Researcher: Which surface of the target, a bacterial mitomycin resistance protein, does this nanobody cover?

Modeller: A patch of short helices and loops near the N-terminus, where leucines and small residues lie beside an arginine. Every structure and binding outcome here is a computer prediction, not a measurement.

Researcher: These are the sequences, each numbered straight along its chain, with no antibody numbering scheme.

Target: MQLANVGPATAGDLLLLGIRSLSELRGRDAFELYDALCRKTRERHDPCVIDVFLALVDHANGAPERPWWTYTAERKRLTARRAAGKPRR

Starting nanobody: DVQLVESGGGLVQPGGSLRLSCAASESIPSDRLMAWYRQGPGEQRELVAVILTVGNTFYADSVKGRFTISRDNAKNMVYLLMSNLRPEDTAVYYCNRGNEAPWGQGTQVTVSS

Folding the sequences together gives this model.
């Protein structure tokens, strides 16, 4: 059985953003967190970082902790919606 | 005020192992991120490892594969298991709640032949 896993630098990424607990992610938008990280570090990160933020936010909102790679399909769907100008729900 | 007390440092030969401990004076929420930093001679304090949960950690490239951060929430403890130590790991090691004052006194790790 695989424990919920961290993608590259996720706990460190939260620290860079000034986020020091899981509860602070409640109600946050994974894409906004990703954008903030990119601005803070002045570089474009691997899109799987969005999957990690989706997993962490989902967990902070009350869902069971799940591996980040189970969110890849959702991230791609949401990415397509954002490219079409539709906000995330 | 939350105080963090580091211990477990010492003098060790290259290739050796040490386990650092961090005791908090008050309960730390189980979802609060905790970190280890180190400051070598004449250097700035640098991040070594971070833990949010058992499965959500981060390691500096220089220690990846050799160091393991863990926490025991029931005992209000954070640990850093260091293996295959190198002279470059010589530093004062600090436990912290994410680069947030106050800082403890740290624990000295010296790796020398």
């Amino acid at each position: 059985m695989q424990l919920a896993n961290v993608g590259p630098a996720t706990a460190g990424d939260l620290l860079l953003l000034g986020i020091r607990s899981l509860s602070e992610l409640r109600g946050r938008d994974a894409f906004e967190l990703y954008d903030a990280l990119c601005r803070k570090t002045r570089e474009r990160h691997d899109p799987c970082v969005i999957d990690v933020f989706l997993a962490l936010v989902d967990h902070a909102n009350g869902a069971p902790e799940r591996p980040w790679w189970t969110y890849t399909a959702e991230r791609k769907r949401l990415t397509a919606r954002r490219a079409a100008g539709k906000p995330r729900r | 005020d939350v105080q963090l007390v580091e211990s477990g440092g010492g003098l060790v030969q290259p290739g050796g192992s040490l386990r650092l401990s961090c005791a908090a004076s008050e309960s730390i929420p189980s979802d609060r991120l905790m970190a280890w930093y180190r400051q070598g001679p004449g250097e700035q304090r640098e991040l070594v490892a971070v833990i949010l949960t058992v499965g959500n950690t981060f390691y500096a490239d220089s220690v990846k594969g050799r160091f393991t951060i863990s926490r025991d929430n029931a005992k209000n403890m954070v640990y850093l298991l260091m293996s295959n130590l190198r002279p470059e790991d010589t530093a004062v090691y600090y436990c912290n709640r994410g680069n947030e004052a106050p800082w403890g006194q740290g624990t000295q790790v010296t790796v020398s032949s």

All mutations are in the nanobody, and each mutant is compared with the baseline, the best design so far. True or false: L52P in CDR2 is predicted to favor binding.

Modeller: False; it is predicted to disfavor binding heavily. The binder's Leu52 only grazes target Ala11, Leu14, Ser21, Leu22 and Leu56, yet with proline no reliable pose emerges. Proline may distort the backbone leading into the loop.

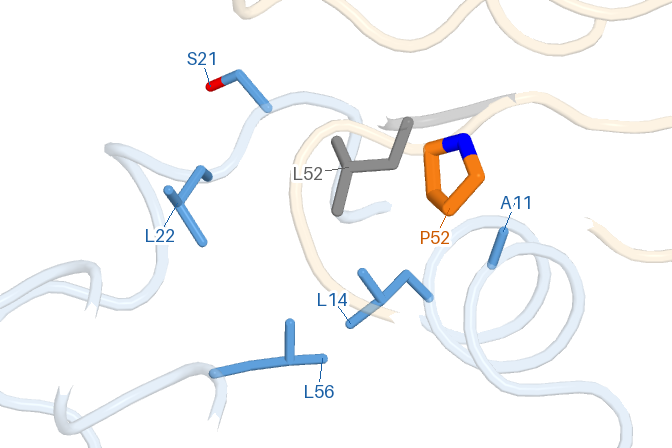
L52P laid onto the earlier pose near target Leu14, Leu22 and Leu56, with the old side chain gray, the new one orange and target residues blue. Only one of the repeated predictions is pictured each time, with dashes for its possible hydrogen bonds; the text follows the consensus of the predictions, so the two can differ.

Researcher: What's the binding verdict on L52N with R97K in CDR3?

Modeller: Unfavorable: much weaker predicted binding, again without a trustworthy pose. Asparagine would bring a polar amide among the target's leucines, a plausible cost. But the binder's Arg97, which brushes target Arg20, changes too, so the blame can't be assigned.

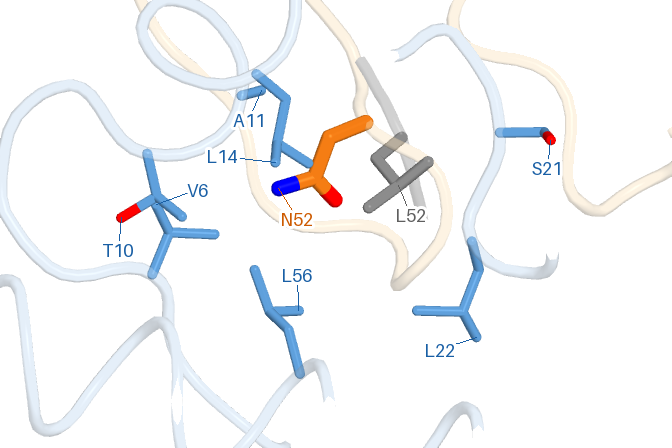
L52N laid onto the earlier pose near target Ala11, Leu14, Leu22 and Leu56.

Researcher: If we make D31T in CDR1, do we lose affinity?

Modeller: Yes, predicted affinity falls sharply. The binder's Asp31 rests against target Leu22, pairs backbones with it, and hydrogen-bonds to the main chain of Leu22 and Ser23. The mutant has no dependable pose. A carboxylate suits the exposed amides at the start of a helix, and threonine may be a poor substitute.

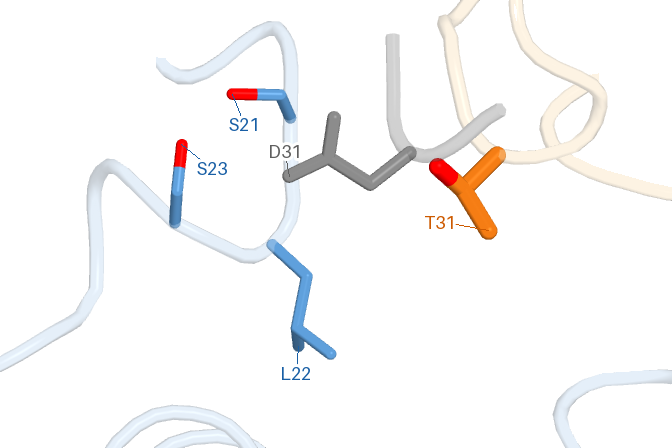
D31T beside target Ser21, Leu22 and Ser23.

Researcher: True or false: T57P in CDR2 should favor binding.

Modeller: False; predicted binding is about the same, so the baseline stays. A light touch on target Ala11 becomes one on Thr10. The binder's Val54 gains contact with target Glu65, while its Asp31 and Asn56 lose hydrogen bonds to the backbones of Leu22 and Ala11. These changes may roughly cancel.

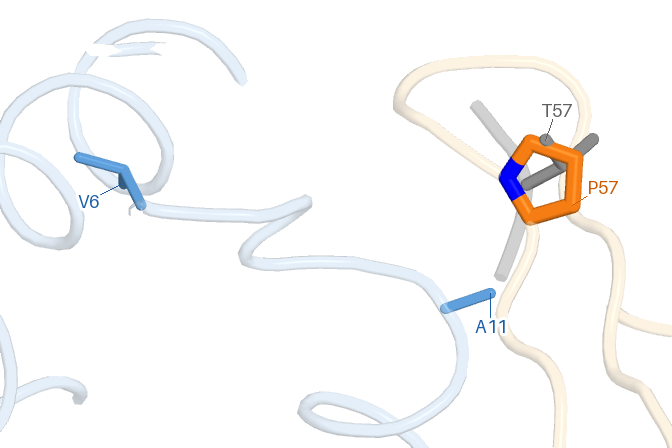
T57P near target Val6 and Ala11.

Researcher: What's the verdict on L33F in CDR1 with T57S?

Modeller: Unfavorable: weaker predicted binding, and an uncertain pose. The binder's Leu33 lies against target Leu15 and Arg20 and pairs backbones with Arg20, whereas its Thr57 hardly reaches Ala11. A phenyl ring might crowd that pairing, though the two mutations aren't separated.

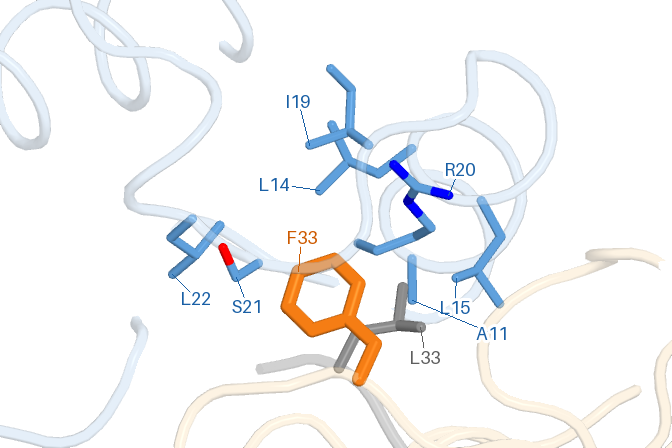
L33F among target Leu14, Leu15, Ile19 and Arg20.

Researcher: If we make N56F in CDR2, do we lose affinity?

Modeller: No, we gain a great deal in the prediction, and this becomes the baseline. The binder's Asn56 offers a hydrogen bond to the backbone of target Ala11. Phenylalanine instead nestles among target Ala9, Thr10, Ala11, Leu14, Val52 and Leu56, and burying a ring in that largely nonpolar pocket probably explains the gain. The binder's Thr57 also pairs backbones with Ala11, although its Asp31 gives up a hydrogen bond to Leu22.

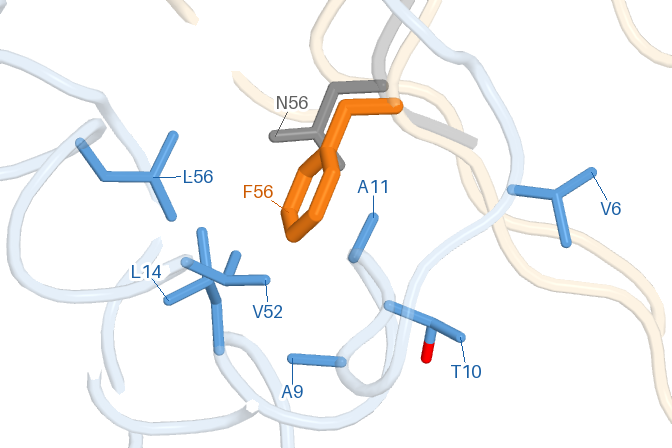
N56F among target Ala9, Thr10, Ala11, Leu14, Val52 and Leu56.

Researcher: True or false: R32W in CDR1 is expected to favor binding.

Modeller: False; predicted binding is essentially unaffected, and the baseline stands. The binder's Arg32 leans on target Arg20 and hydrogen-bonds to its backbone, but puts two positive charges close together. Tryptophan only skims Arg20 and Ser21, while the binder's Asp31 gains a bond to Ser23. Relief from repulsion may offset the lost contact.

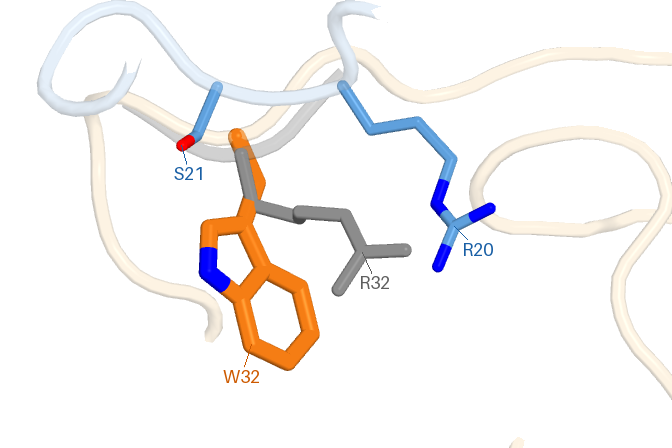
R32W beside target Arg20 and Ser21.

Researcher: What's the verdict on R97Q with A101R, both in CDR3?

Modeller: Unfavorable: far weaker predicted binding. Binder residue 97 just brushes target Arg20 in either form, and residue 101 has no lasting contact before or after. The contacts don't explain this loss.

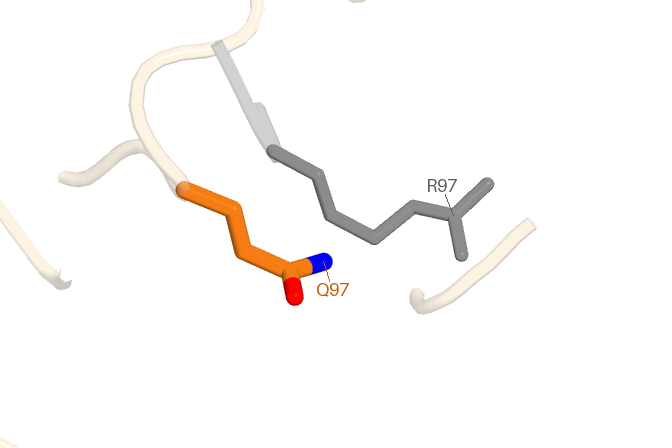
R97Q, with no target residue close enough to be drawn.

Researcher: If we combine D31E, R32W and the CDR2 mutation G55H, do we lose affinity?

Modeller: No, predicted affinity rises, and all three enter the baseline. The binder's Glu31 keeps the backbone pairing with target Leu22 and hydrogen-bonds to both the main chain and side chain of Ser23. Its Trp32 again only skims Arg20 and Ser21. Where glycine has no steady contact, the binder's His55 meets target Glu65 and bonds through its backbone to Gln2. The binder's Thr53 also gains a hydrogen bond to Glu65, and its Val50 reaches Leu15. R32W alone is neutral, which points toward the other mutations or the combination.

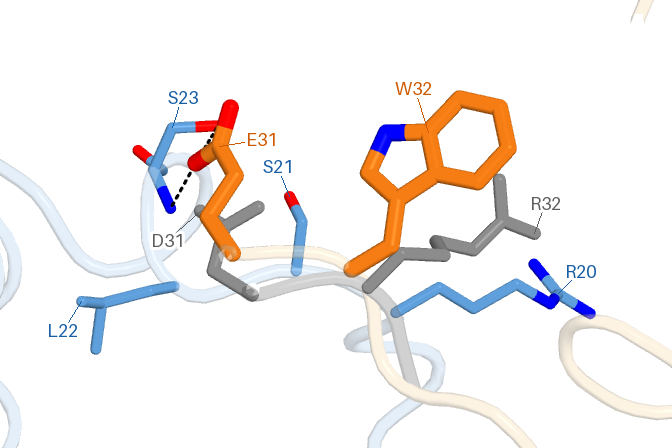
D31E and R32W beside target Arg20, Ser21, Leu22 and Ser23.

Researcher: True or false: R97Q on its own should favor binding.

Modeller: False; it is predicted to disfavor binding. In this baseline the binder's Arg97 hydrogen-bonds to the backbone of target Arg20, and the shorter glutamine makes no lasting contact. The binder's Glu31 also loses its bond to the Ser23 backbone. New contacts from Glu31 and Trp32 to target Leu22 and Ser21 apparently don't compensate.

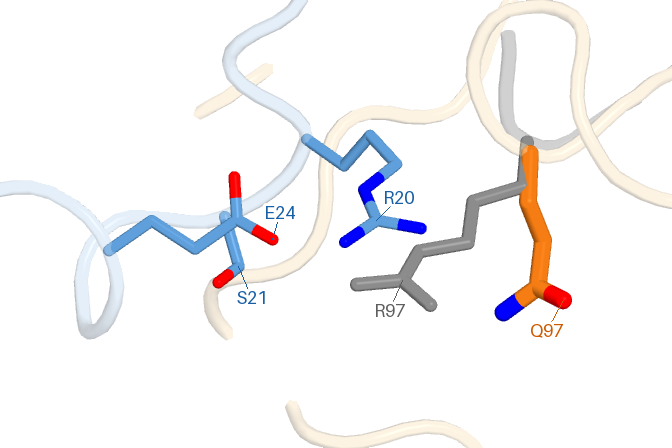
R97Q near target Arg20, Ser21 and Glu24.

Researcher: What's the verdict on G98R in CDR3?

Modeller: Unfavorable: much weaker predicted binding. The binder's Gly98 sits lightly by target Leu15 and Arg20, and arginine presses a bulky positive group against Arg20. The binder's Leu33 gains Ala11, but its Phe56 loses Ala9, and its Tyr59 and Lys64 lose Ala4. Bulk or charge here may disturb the fit across the interface.

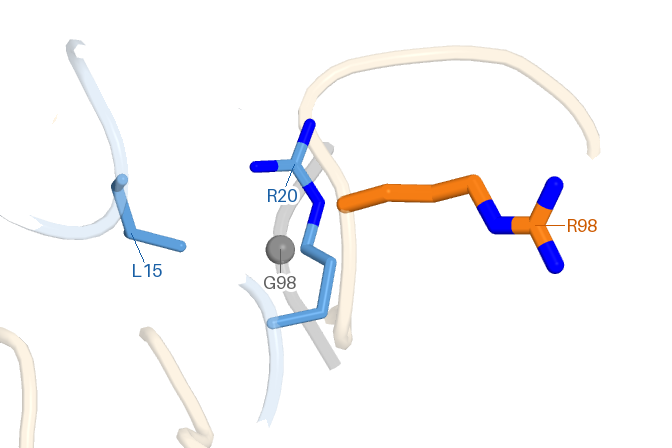
G98R beside target Leu15 and Arg20.

Researcher: If we pair V54Q in CDR2 with R97Q, do we lose affinity?

Modeller: No, the prediction is a gain, and both join the baseline. The binder's Val54 merely grazes target Gln2, whereas Gln54 bonds to it through its own backbone. This time the binder's Gln97 keeps the bond to the backbone of target Arg20 and also lies against that residue, as does the binder's Glu100. Its Leu33 and Val50 let go of Leu15. Since R97Q alone is unfavorable, its effect seems to depend on context, and V54Q isn't seen by itself.

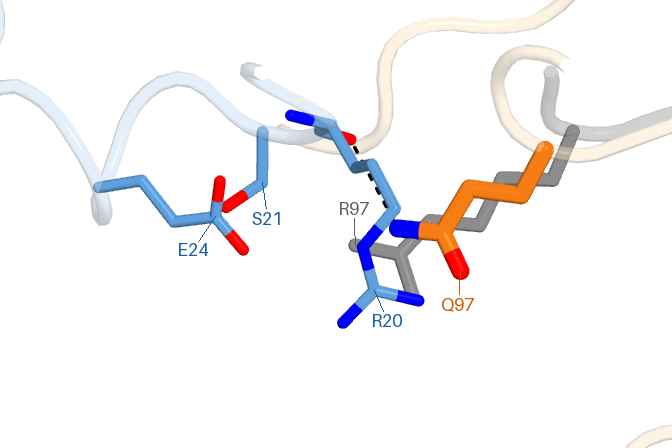
R97Q near target Arg20, Ser21 and Glu24.

Researcher: True or false: L33P is predicted to favor binding.

Modeller: False; predicted binding drops steeply, with no reliable pose. The binder's Leu33 now contacts target Leu14 and Arg20 and still pairs backbones with Arg20. Proline has no amide hydrogen and restricts the chain, so it probably disrupts that pairing as well as the packing.

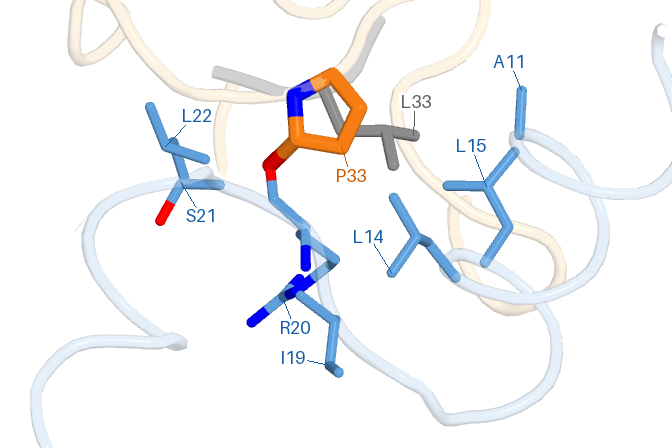
L33P among target Leu14, Leu15, Ile19 and Arg20.

Researcher: What's the verdict on L52I with Q97G?

Modeller: Unfavorable: far weaker predicted binding, in a shifted pose. Binder residue 52 moves from target Leu22 to Leu56, and glycine at 97 gives up the hold on Arg20, only brushing Leu15. New contacts form, including a backbone pairing between the binder's His55 and target Asn5, but those to Ser23, Glu65 and Ala9 are reduced. Either isoleucine's branching or the missing glutamine could be responsible.

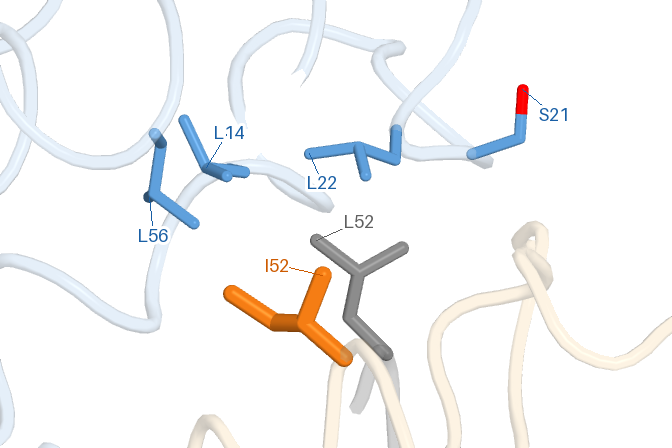
L52I near target Leu14, Ser21, Leu22 and Leu56.

Researcher: If we make F56W, do we lose affinity?

Modeller: Yes, predicted affinity falls a long way. Tryptophan touches target Val52, Ala55 and Leu56 but loses phenylalanine's contacts with Ala9, Thr10, Ala11 and Leu14. The binder's Thr57 and Tyr59 also lose their backbone bonds to target Ala11 and Asn5. The larger ring seems too big to sit in the pocket without displacing its neighbors.

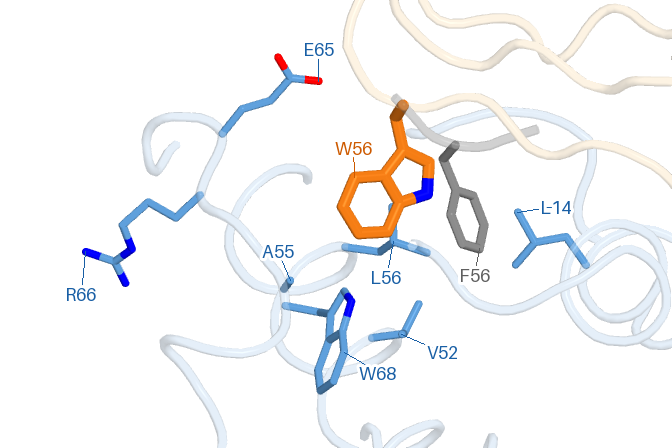
F56W near target Leu14, Val52, Ala55 and Leu56.

Researcher: True or false: E31H with W32N should favor binding.

Modeller: False; the pair is predicted to disfavor binding strongly. The binder's His31 keeps the backbone pairing with target Leu22 but loses the bonds to Ser23, and its Gln97 loses the bond to Arg20. Asparagine at 32 is as peripheral as tryptophan. I suspect the missing carboxylate, consistent with D31T, though this mutant doesn't isolate it.

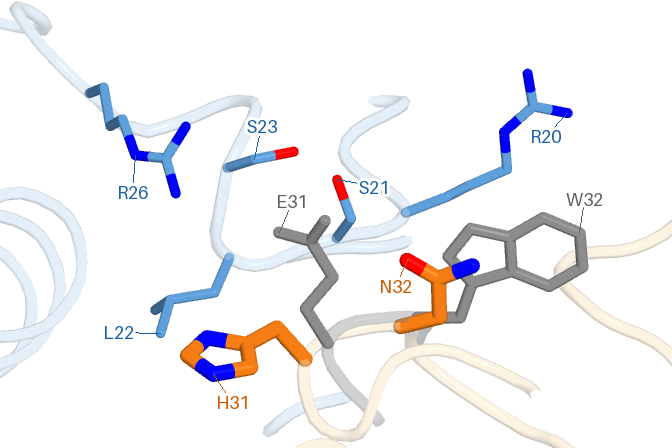
E31H and W32N beside target Arg20, Ser21, Leu22 and Ser23.

Researcher: What's the verdict on L52M, F56D and Y59E together in CDR2?

Modeller: Unfavorable: much weaker predicted binding, and the pose moves. The binder's Met52 still meets target Leu22, but its Asp56 leaves the pocket and just touches Met1 and Gln2. Its Glu59 grazes Pro8, dropping tyrosine's contacts with Ala4 and Asn5, and its Glu31 loses the bonds to Leu22 and Ser23. Burying a charge in the nonpolar pocket would be costly, a likely contributor among the three changes.

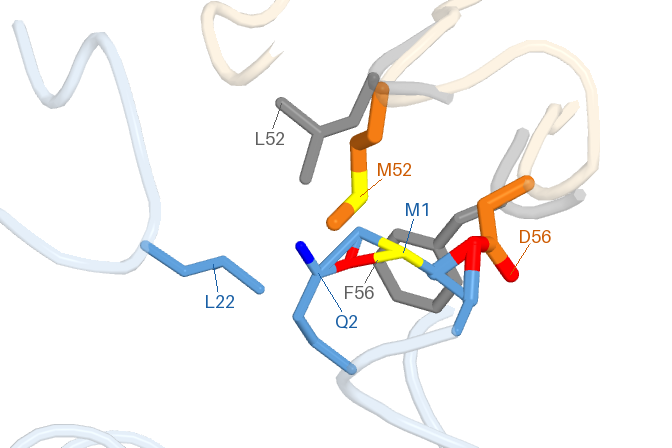
F56D and L52M near target Met1, Gln2 and Leu22, with the old binder laid onto the new pose.

Researcher: Which design comes out best overall?

Modeller: The one carrying D31E, R32W, V54Q, G55H, N56F and R97Q. It is predicted to bind far better than the start, with a confidently modelled interface.

Final nanobody: DVQLVESGGGLVQPGGSLRLSCAASESIPSEWLMAWYRQGPGEQRELVAVILTQHFTFYADSVKGRFTISRDNAKNMVYLLMSNLRPEDTAVYYCNQGNEAPWGQGTQVTVSS

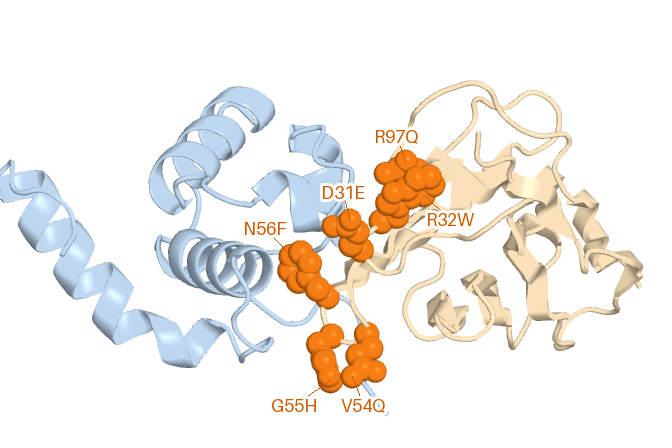
The whole final complex, with the target pale blue, the binder pale orange and side chains that differ from the start as orange spheres.

Researcher: So what does this target want from a binder?

Modeller: The predictions most clearly favor phenylalanine at binder position 56, filling the pocket around target Ala11, Leu14, Val52 and Leu56. Beside it, the binder's Thr57 and Tyr59 make backbone bonds to target Ala11 and Asn5, and its Phe58 covers Thr10 to Gly12. They also favor an acidic residue at binder position 31, facing target Leu22 and Ser23, and leucines at 33 and 52, against target Leu14 and Leu22 respectively.

Polar groups suit the edges. The binder's Thr53, Gln54 and His55 meet target Glu65 and Gln2. Its Gln97, favored only alongside Gln54, bonds to the backbone of target Arg20, and its Glu100 forms a salt bridge with that arginine.

The predictions argue against proline at binder position 33 or 52, arginine at 98, and tryptophan at 56. With less certainty, they also discourage a charge at 56, or giving up the carboxylate at 31 when it is bonded to Ser23.